# Substitutions in a nanobody against a DUF3365 domain-containing protein

The target is a DUF3365 domain-containing protein from a Gammaproteobacteria bacterium.

Target sequence: MSLKRAAQLAGIAAILALSGTASAADDPRLLESRSITKFLGSRLQADLKEAISTGGPVAAINVCKDAAPHIAAELSRMSGAKVSRTSLRFRNPRNAPEAWQAVILEEFDARLKSAESTASLEHFEVAADSSARFMKAIPTGPVCLVCHGSDLAPEVRAVLDEHYPYDRARGYELGEIRGAFSINWPAPVED

Starting nanobody, numbered sequentially along the chain: QVQLQESGGGLVQAGGSLRLSCAASGSISSFNSVGWYRQAPGKEREFVATIKSDGKTFYADSVKGRFTISRDNAKNTVYLQMNSLKPEDTAVYYCAVGKLFLALLEEEYDYWGQGTQVTVSS

Predicted starting complex, target first:
Amino acid sequence: MSLKRAAQLAGIAAILALSGTASAADDPRLLESRSITKFLGSRLQADLKEAISTGGPVAAINVCKDAAPHIAAELSRMSGAKVSRTSLRFRNPRNAPEAWQAVILEEFDARLKSAESTASLEHFEVAADSSARFMKAIPTGPVCLVCHGSDLAPEVRAVLDEHYPYDRARGYELGEIRGAFSINWPAPVED
Amino acid sequence: QVQLQESGGGLVQAGGSLRLSCAASGSISSFNSVGWYRQAPGKEREFVATIKSDGKTFYADSVKGRFTISRDNAKNTVYLQMNSLKPEDTAVYYCAVGKLFLALLEEEYDYWGQGTQVTVSS
């Protein structure tokens, strides 16, 4: 009965049993999703700043049009996931949200209005089939307003009107959620 | 407690080739990411290439098509084949290893080498 302080022995046995129970917080795809979206965000910001400094605000449009999808495609190949950007008010129709993405984007907007930090606006879930989904909000920073603000330079407006006749990504204000990075993970290959 | 040592640097003319090696004092097979970074004088250290344990590779745009990263887990060695070298490739080259699946950020690498100088003359 004394060593039935089996709490000690059960604790040891429970530690061994715990190796078989994983939560969403322990899923390695969560950490990789954070790394991918941090890299993608930092890379796009750097590319935008360089494009503006060398070719002005019109050059920034080409970064989002060409470079951003290319980087996302490379990250998708490297990770084995689908890495993309999406927005409720999209400029490129390819960034239109799927139903599940739209729900999360609306939740991000609500959380921001309740004064949550944009740094904490992420979502991760594991589905019944063991696939996973991740989203990270993209806040509107000052450089974003060059192409996404209310007061676009005439040369920027002209290029956007030509290439994006159905553009819905204007009129953002600083700190508003411009969209999200989205990562769709397949179920792990095993067993 | 892995120590990394780079070698194979040197002076080369533009258009030439070099092969960098990175020897590890311990097993690299437990590290998912093995990468190369470089630092030119007066610039921040920048990403060059990474290779995952499954063999998938990712390259900076500035080196894509010219550089090839590889790893030999049996020899505990990482390689960077650098072809069509340009003066802009002049830098100290560092190898690094990390545990994460896809370590893309500098802070995600756990162990770093001392670096090897590559100088590309025009």
């Amino acid at each position: 009965m004394s060593l039935k302080r089996a709490a000690q022995l059960a604790g040891i046995a429970a530690i061994l049993a715990l190796s078989g129970t994983a939560s969403a917080a322990d899923d390695p795809r969560l950490l990789e999703s954070r790394s991918i979206t941090k890299f993608l965000g930092s890379r796009l910001q750097a590319d935008l700043k360089e494009a503006i400094s060398t070719g002005g605000p019109v050059a920034a449009i080409n970064v989002c049009k060409d470079a951003a999808p290319h980087i996302a495609a490379e990250l998708s190949r490297m990770s084995g996931a689908k890495v993309s950007r999406t927005s409720l008010r999209f400029r490129n129709p390819r960034n239109a949200p799927e139903a599940w993405q739209a729900v999360i984007l609306e939740e991000f907007d609500a959380r921001l209005k309740s004064a949550e930090s944009t740094a904490s606006l992420e979502h991760f879930e594991v589905a019944a089939d063991s696939s996973a989904r991740f989203m990270k909000a993209i806040p509107t920073g000052p450089v974003c307003l060059v192409c996404h603000g209310s007061d676009l330079a005439p040369e920027v407006r002209a290029v956007l009107d030509e290439h994006y006749p159905y553009d819905r990504a204007r009129g953002y204000e600083l700190g508003e959620i411009r969209g999200a990075f989205s990562i769709n993970w397949p179920a792990p290959v095993e067993d | 407690q892995v120590q990394l040592q780079e070698s194979g640097g040197g002076l080369v003319q533009a258009g030439g080739s070099l092969r960098l090696s990175c020897a590890a004092s311990g097993s690299i097979s437990s590290f998912n990411s093995v990468g190369w970074y470089r630092q030119a004088p007066g610039k921040e250290r920048e990403f060059v290439a990474t290779i995952k344990s499954d063999g998938k590779t990712f390259y900076a745009d500035s080196v894509k098509g010219r550089f090839t990263i590889s790893r030999d887990n049996a020899k505990n060695t990482v390689y960077l084949q650098m072809n069509s070298l340009k003066p802009e490739d002049t830098a100290v080259y560092y190898c690094a290893v990390g545990k994460l699946f896809l370590a893309l950020l500098e802070e995600e690498y756990d162990y770093w080498g001392q670096g090897t100088q590559v100088t590309v003359s025009s």

All structures and binding outcomes here are computational estimates, and none has been measured.

## Step 1: Leu105Tyr

The binder's Leu105, in CDR3, rests against target Lys38 and Phe39. Does Leu105Tyr cost any predicted binding?

Result: Yes, a great deal. The binder cannot be placed reliably, perhaps because the bulky, polar-tipped ring fits poorly. The starting design remains the reference.

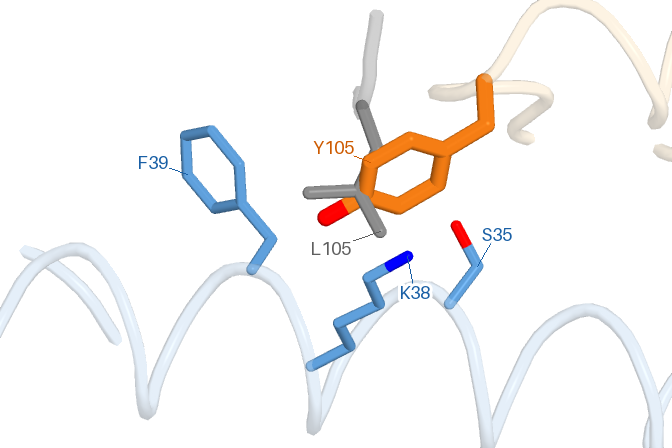
Leu105Tyr beside Ser35, Lys38 and Phe39, with the old side chain gray, the new one orange and target residues blue. Only one of the repeated predictions is pictured each time, with dashes for its possible hydrogen bonds; the discussion ignores those that don't recur across predictions.

## Step 2: Leu105Glu

Does Leu105Glu, putting a charge beside target Lys38 and Phe39, make a better predicted binder?

Result: No, a far worse one, and it is dropped. No dependable binding position emerges; a carboxylate is probably a poor partner for the phenylalanine ring.

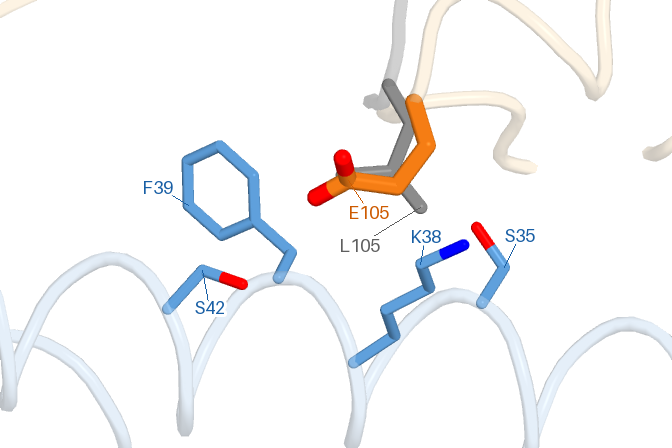
Leu105Glu with target Ser35, Lys38, Phe39 and Ser42.

## Step 3: Phe58Leu

In CDR2, the binder's Phe58 lies against target Phe39, Glu74 and Met78. Is Phe58Leu predicted to be affinity-enhancing, affinity-reducing or affinity-neutral?

Result: Affinity-enhancing, and it joins the reference. Leucine is smaller but still hydrophobic and touches the same residues, so the contacts do not explain the gain.

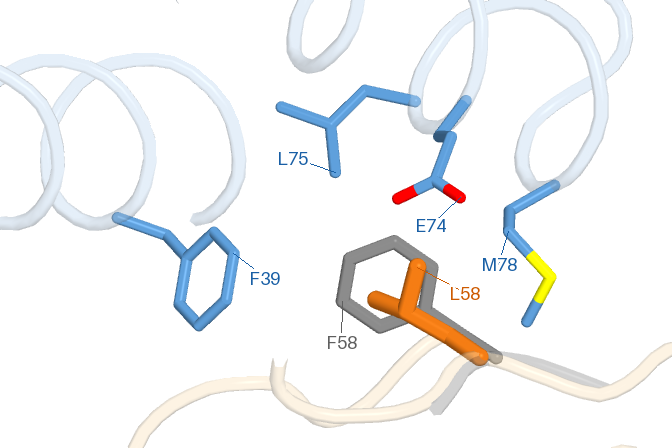
Phe58Leu with target Phe39, Glu74, Leu75 and Met78.

## Step 4: Gly98Ser and Leu100Gly

In the binder's CDR3, Gly98 has no lasting target contact, while Leu100 leans on target Glu32. Do Gly98Ser and Leu100Gly together weaken or strengthen the modelled grip?

Result: Neither, and the reference stays. Ser98 makes no consistent contact and Gly100 only grazes Glu32. Unless the substitutions offset each other, leucine's packing contributes little.

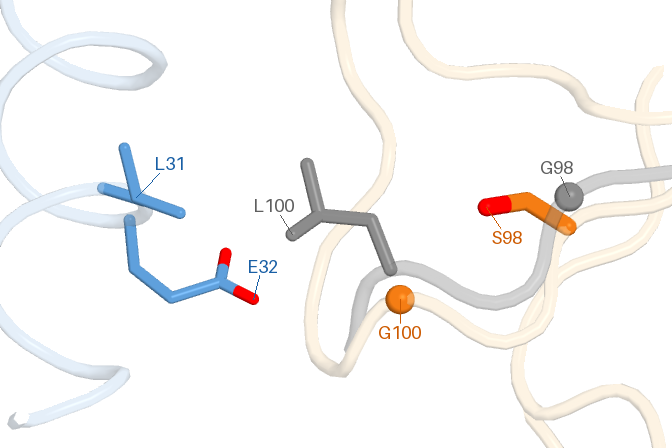
Gly98Ser and Leu100Gly with target Leu31 and Glu32.

## Step 5: Leu104Phe

The binder's Leu104, in CDR3, nestles against target Ile36, Phe39 and Leu75. Is Leu104Phe worth making?

Result: Probably not; binding is predicted to fall, and leucine stays. The ring trades Ile36 for target Met78. Binder Leu102 gains packing on target Glu32 and a backbone hydrogen bond to Ser35, while binder Leu100 leaves Glu32. The larger side chain seems to reseat the loop.

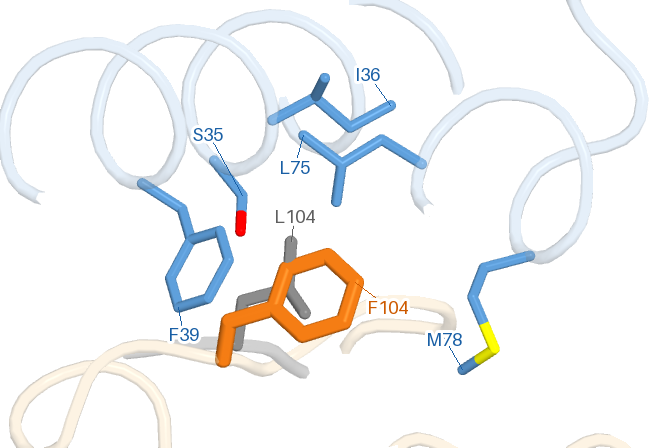
Leu104Phe with target Ser35, Ile36, Phe39, Leu75 and Met78.

## Step 6: Phe101Pro

The binder's Phe101, in CDR3, touches target Glu32 and hydrogen-bonds to it through the backbone. Does Phe101Pro carry a predicted cost in binding?

Result: No, it gains binding and enters the reference. Yet proline only brushes Glu32, and the binder also loses Leu100's packing and Leu102's backbone hydrogen bond there. Contacts cannot account for the gain; proline may stiffen the loop in a useful shape.

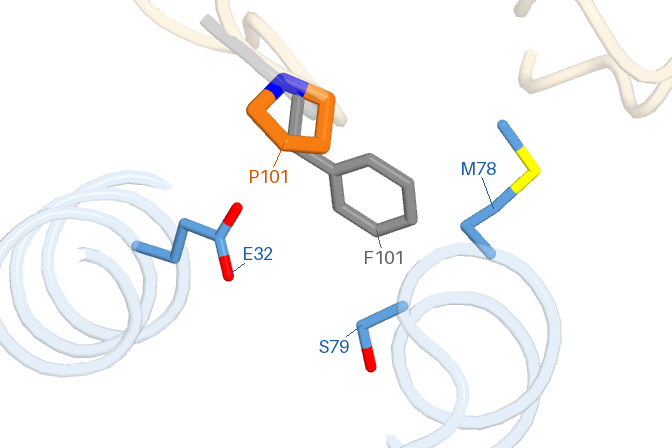
Phe101Pro with target Glu32, Met78 and Ser79.

## Step 7: Leu104Gly

Leu104Gly removes the binder side chain that meets target Ile36, Phe39 and Leu75. Is the binder expected to improve?

Result: No, it is predicted to be far worse, and leucine stays. Glycine scarcely reaches Phe39, and the binder shifts. Among other rearrangements, its Lys52 gains a salt bridge to target Glu32 and its Leu102 leaves target Ser79. New polar contacts apparently cannot replace the hydrophobic anchor.

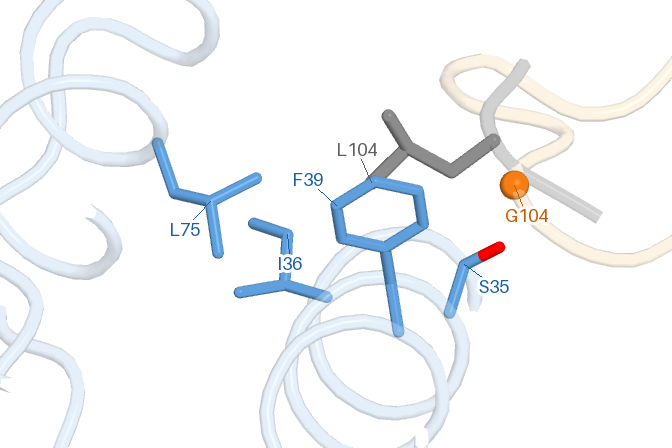
Leu104Gly with target Ser35, Ile36, Phe39 and Leu75.

## Step 8: Leu58Phe

The binder's Leu58 contacts target Phe39, Glu74 and Met78. With Pro101 present, is Leu58Phe predicted to enhance affinity, reduce it or be neutral?

Result: Affinity-neutral, so Leu58 stays. The ring adds target Leu75, and binder Pro101 reaches target Pro28 and Leu31. Binder Lys52 gains a salt bridge to target Glu32, but it and Lys56 lose hydrogen bonds to the target backbone, and binder Phe47 leaves Phe39. Leucine's earlier advantage seems to depend on context.

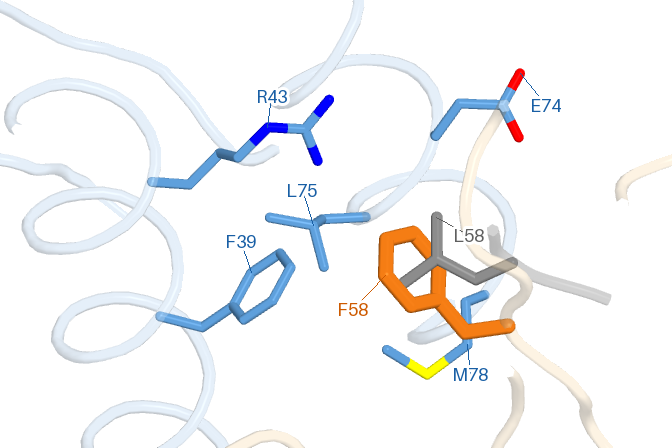
Leu58Phe with target Phe39, Arg43, Glu74, Leu75 and Met78.

## Step 9: Thr57Val

The backbone of binder Thr57, in CDR2, hydrogen-bonds to target Arg77. Does Thr57Val loosen or tighten the predicted grip?

Result: It is essentially unchanged, and threonine stays. The similarly shaped valine just skims target Met78 and the hydrogen bond is no longer seen, suggesting that it matters little.

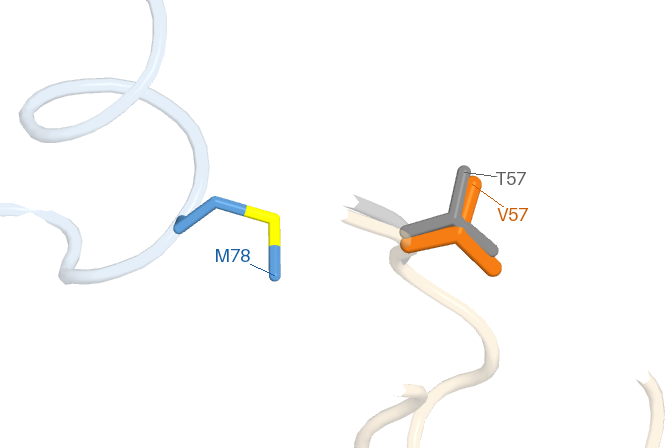
Thr57Val with target Met78.

## Step 10: Leu105Glu

In the current reference, binder Leu105 touches target Ser35, Lys38 and Phe39. Is Leu105Glu worthwhile in this setting?

Result: Probably not; weaker binding is predicted, and it is set aside. Glutamate forms a salt bridge with Lys38 but gives up Ser35 and Phe39, while binder Leu104 loses target Leu75. The charge pair seems worth less than the packing it replaces.

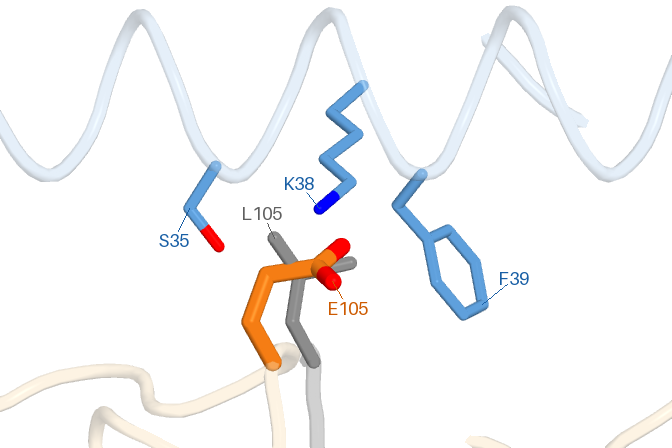
Leu105Glu with target Ser35, Lys38 and Phe39.

## Step 11: Leu104Met

Leu104Met offers target Ile36, Phe39 and Leu75 a flexible, unbranched binder side chain. Is any predicted binding sacrificed?

Result: Yes, binding is lost, and the reference stands. Methionine keeps these partners, but binder Leu102 loses target Ser79 and binder Leu105 loses target Ser35. Leucine's branched shape may seat the loop better.

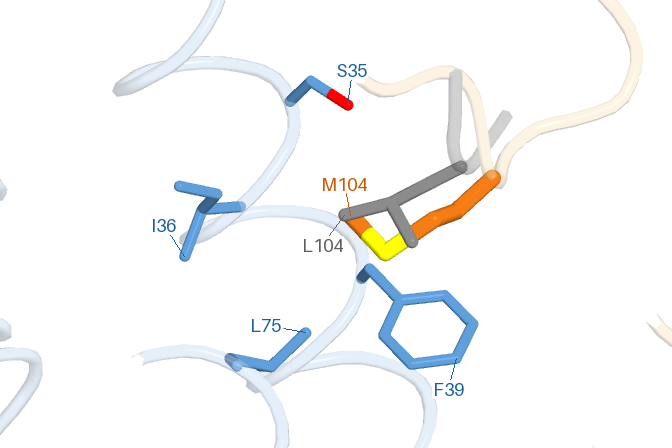
Leu104Met with target Ser35, Ile36, Phe39 and Leu75.

## Step 12: Tyr59Leu

Binder Tyr59, in CDR2, makes a backbone hydrogen bond to target Arg43. Does Tyr59Leu give a better modelled binder?

Result: No, it is about the same, and tyrosine stays. Leucine has only marginal contact with Arg43, so neither the ring nor the bond appears essential.

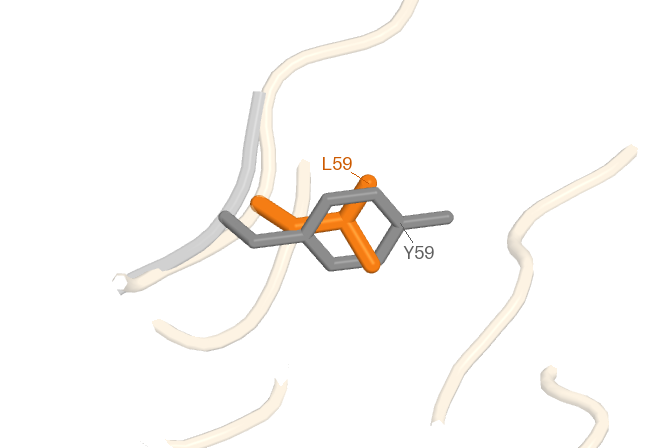
Tyr59Leu, with no target residue near enough to draw.

## Step 13: Leu100Arg and Glu106Pro

Neither Leu100 nor Glu106 of the binder's CDR3 holds a regular target contact in the reference. Are Leu100Arg and Glu106Pro together predicted to be affinity-enhancing, affinity-reducing or affinity-neutral?

Result: Affinity-enhancing, and both join the reference. Arg100 forms a salt bridge with target Glu32 and a hydrogen bond to the backbone of target Leu31. Pro106 has no stable contact, and binder Leu105 loses target Ser35. Charge pairing, loop stiffening or both could be responsible, since neither substitution is tested alone.

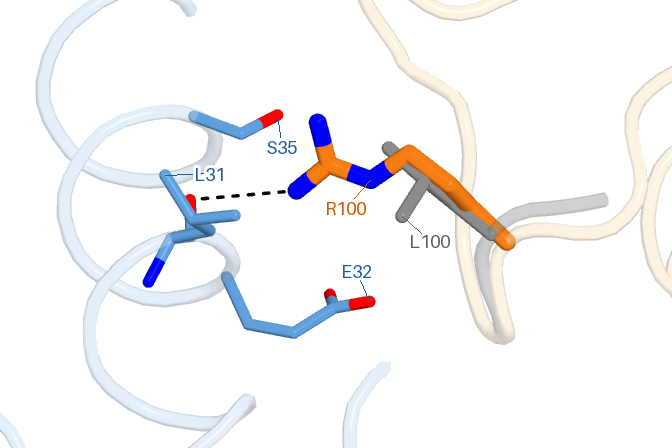
Leu100Arg with target Leu31, Glu32 and Ser35.

## Step 14: Leu102His

The binder's Leu102, in CDR3, sits against target Met78 and Ser79. Does Leu102His weaken or strengthen the computed grip?

Result: It weakens it greatly and is discarded. Histidine keeps both contacts and adds target Glu32, but binder Leu104 moves from target Leu75 to Met78, and binder Lys56 loses its hydrogen bond to the target Arg77 backbone. The polar ring probably disturbs the surrounding hydrophobic fit.

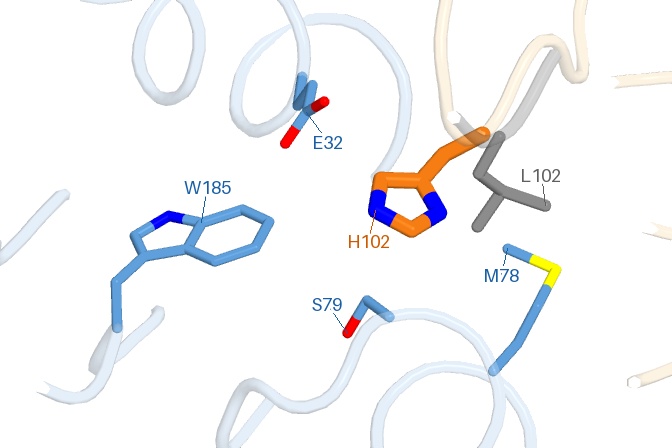
Leu102His with target Glu32, Met78, Ser79 and Trp185.

## Step 15: Ser30Arg

Binder Ser30, in CDR1, makes no persistent contact with the target. Is Ser30Arg worth adopting?

Result: Not for binding; no change is expected, and serine stays. Arginine finds no regular partner either, probably because it lies away from the interface.

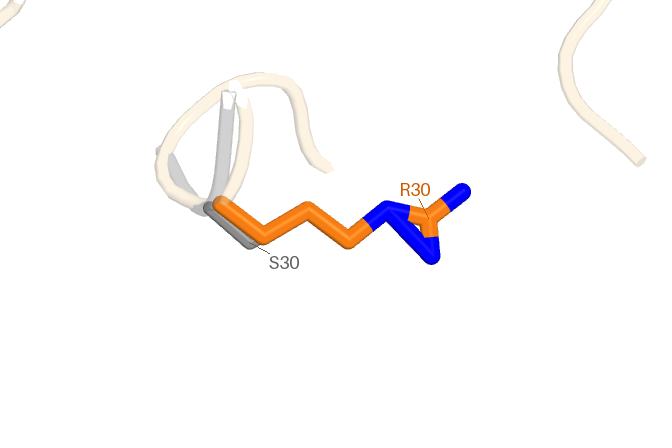
Ser30Arg, with no target residue within drawing range.

## Step 16: Leu58Gly and Leu104Pro

Binder Leu58 covers target Phe39, Glu74 and Met78, while binder Leu104 meets Ile36, Phe39 and Leu75. Do Leu58Gly and Leu104Pro together cost predicted binding?

Result: Yes, heavily, and neither is kept. No trustworthy complex emerges. Stripping hydrophobic packing from Phe39 is a likely cause, though the loss cannot be divided between the substitutions.

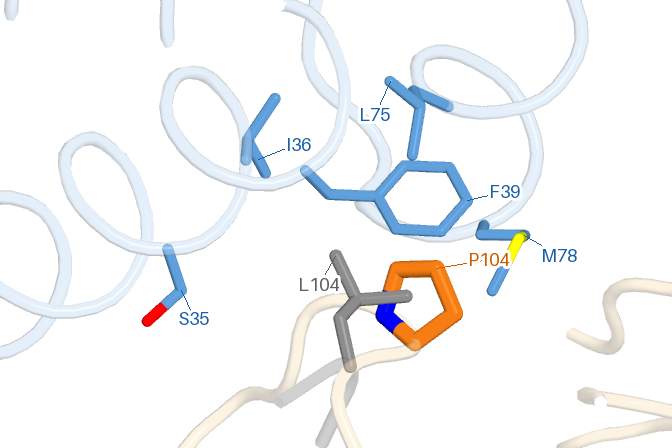
Leu104Pro with target Ser35, Ile36, Phe39, Leu75 and Met78.

## The resulting design

The best design carries Phe58Leu, Leu100Arg, Phe101Pro and Glu106Pro. It is predicted to bind far better than the starting nanobody, with a confidently modelled interface.

Final sequence: QVQLQESGGGLVQAGGSLRLSCAASGSISSFNSVGWYRQAPGKEREFVATIKSDGKTLYADSVKGRFTISRDNAKNTVYLQMNSLKPEDTAVYYCAVGKRPLALLPEEYDYWGQGTQVTVSS

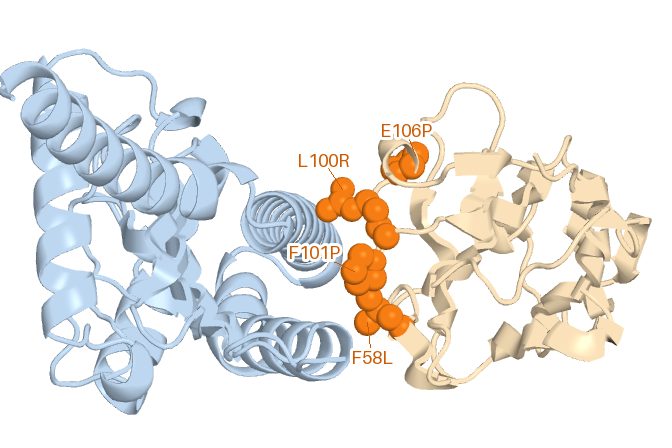
The whole final complex, with the target pale blue, the binder pale orange and side chains that differ from the start as orange spheres.

## What this target wants from a binder

The predictions favor hydrophobic side chains against the target's helical patch of Ile36, Phe39, Leu75 and Met78. Binder Leu102, Leu104 and Leu105 carry this packing, and each outperforms every replacement tried. Binder position 58 completes it with leucine, although phenylalanine does about as well once Pro101 is present.

At the rim, the favored design pairs binder Arg100, Glu107, Asp61 and Lys64 with target Glu32, Lys38, Arg43 and Glu74, respectively, though none of these salt bridges is tested in isolation. Proline is favored at binder position 101, and Pro106 is supported only together with Arg100. The substitutions tried at binder positions 30, 57 and 59 make little predicted difference.

The predictions argue against enlarging, removing or unbranching the binder's side chain at 104, placing polar rings at 102 or 105, and trading Leu105's packing for a salt bridge.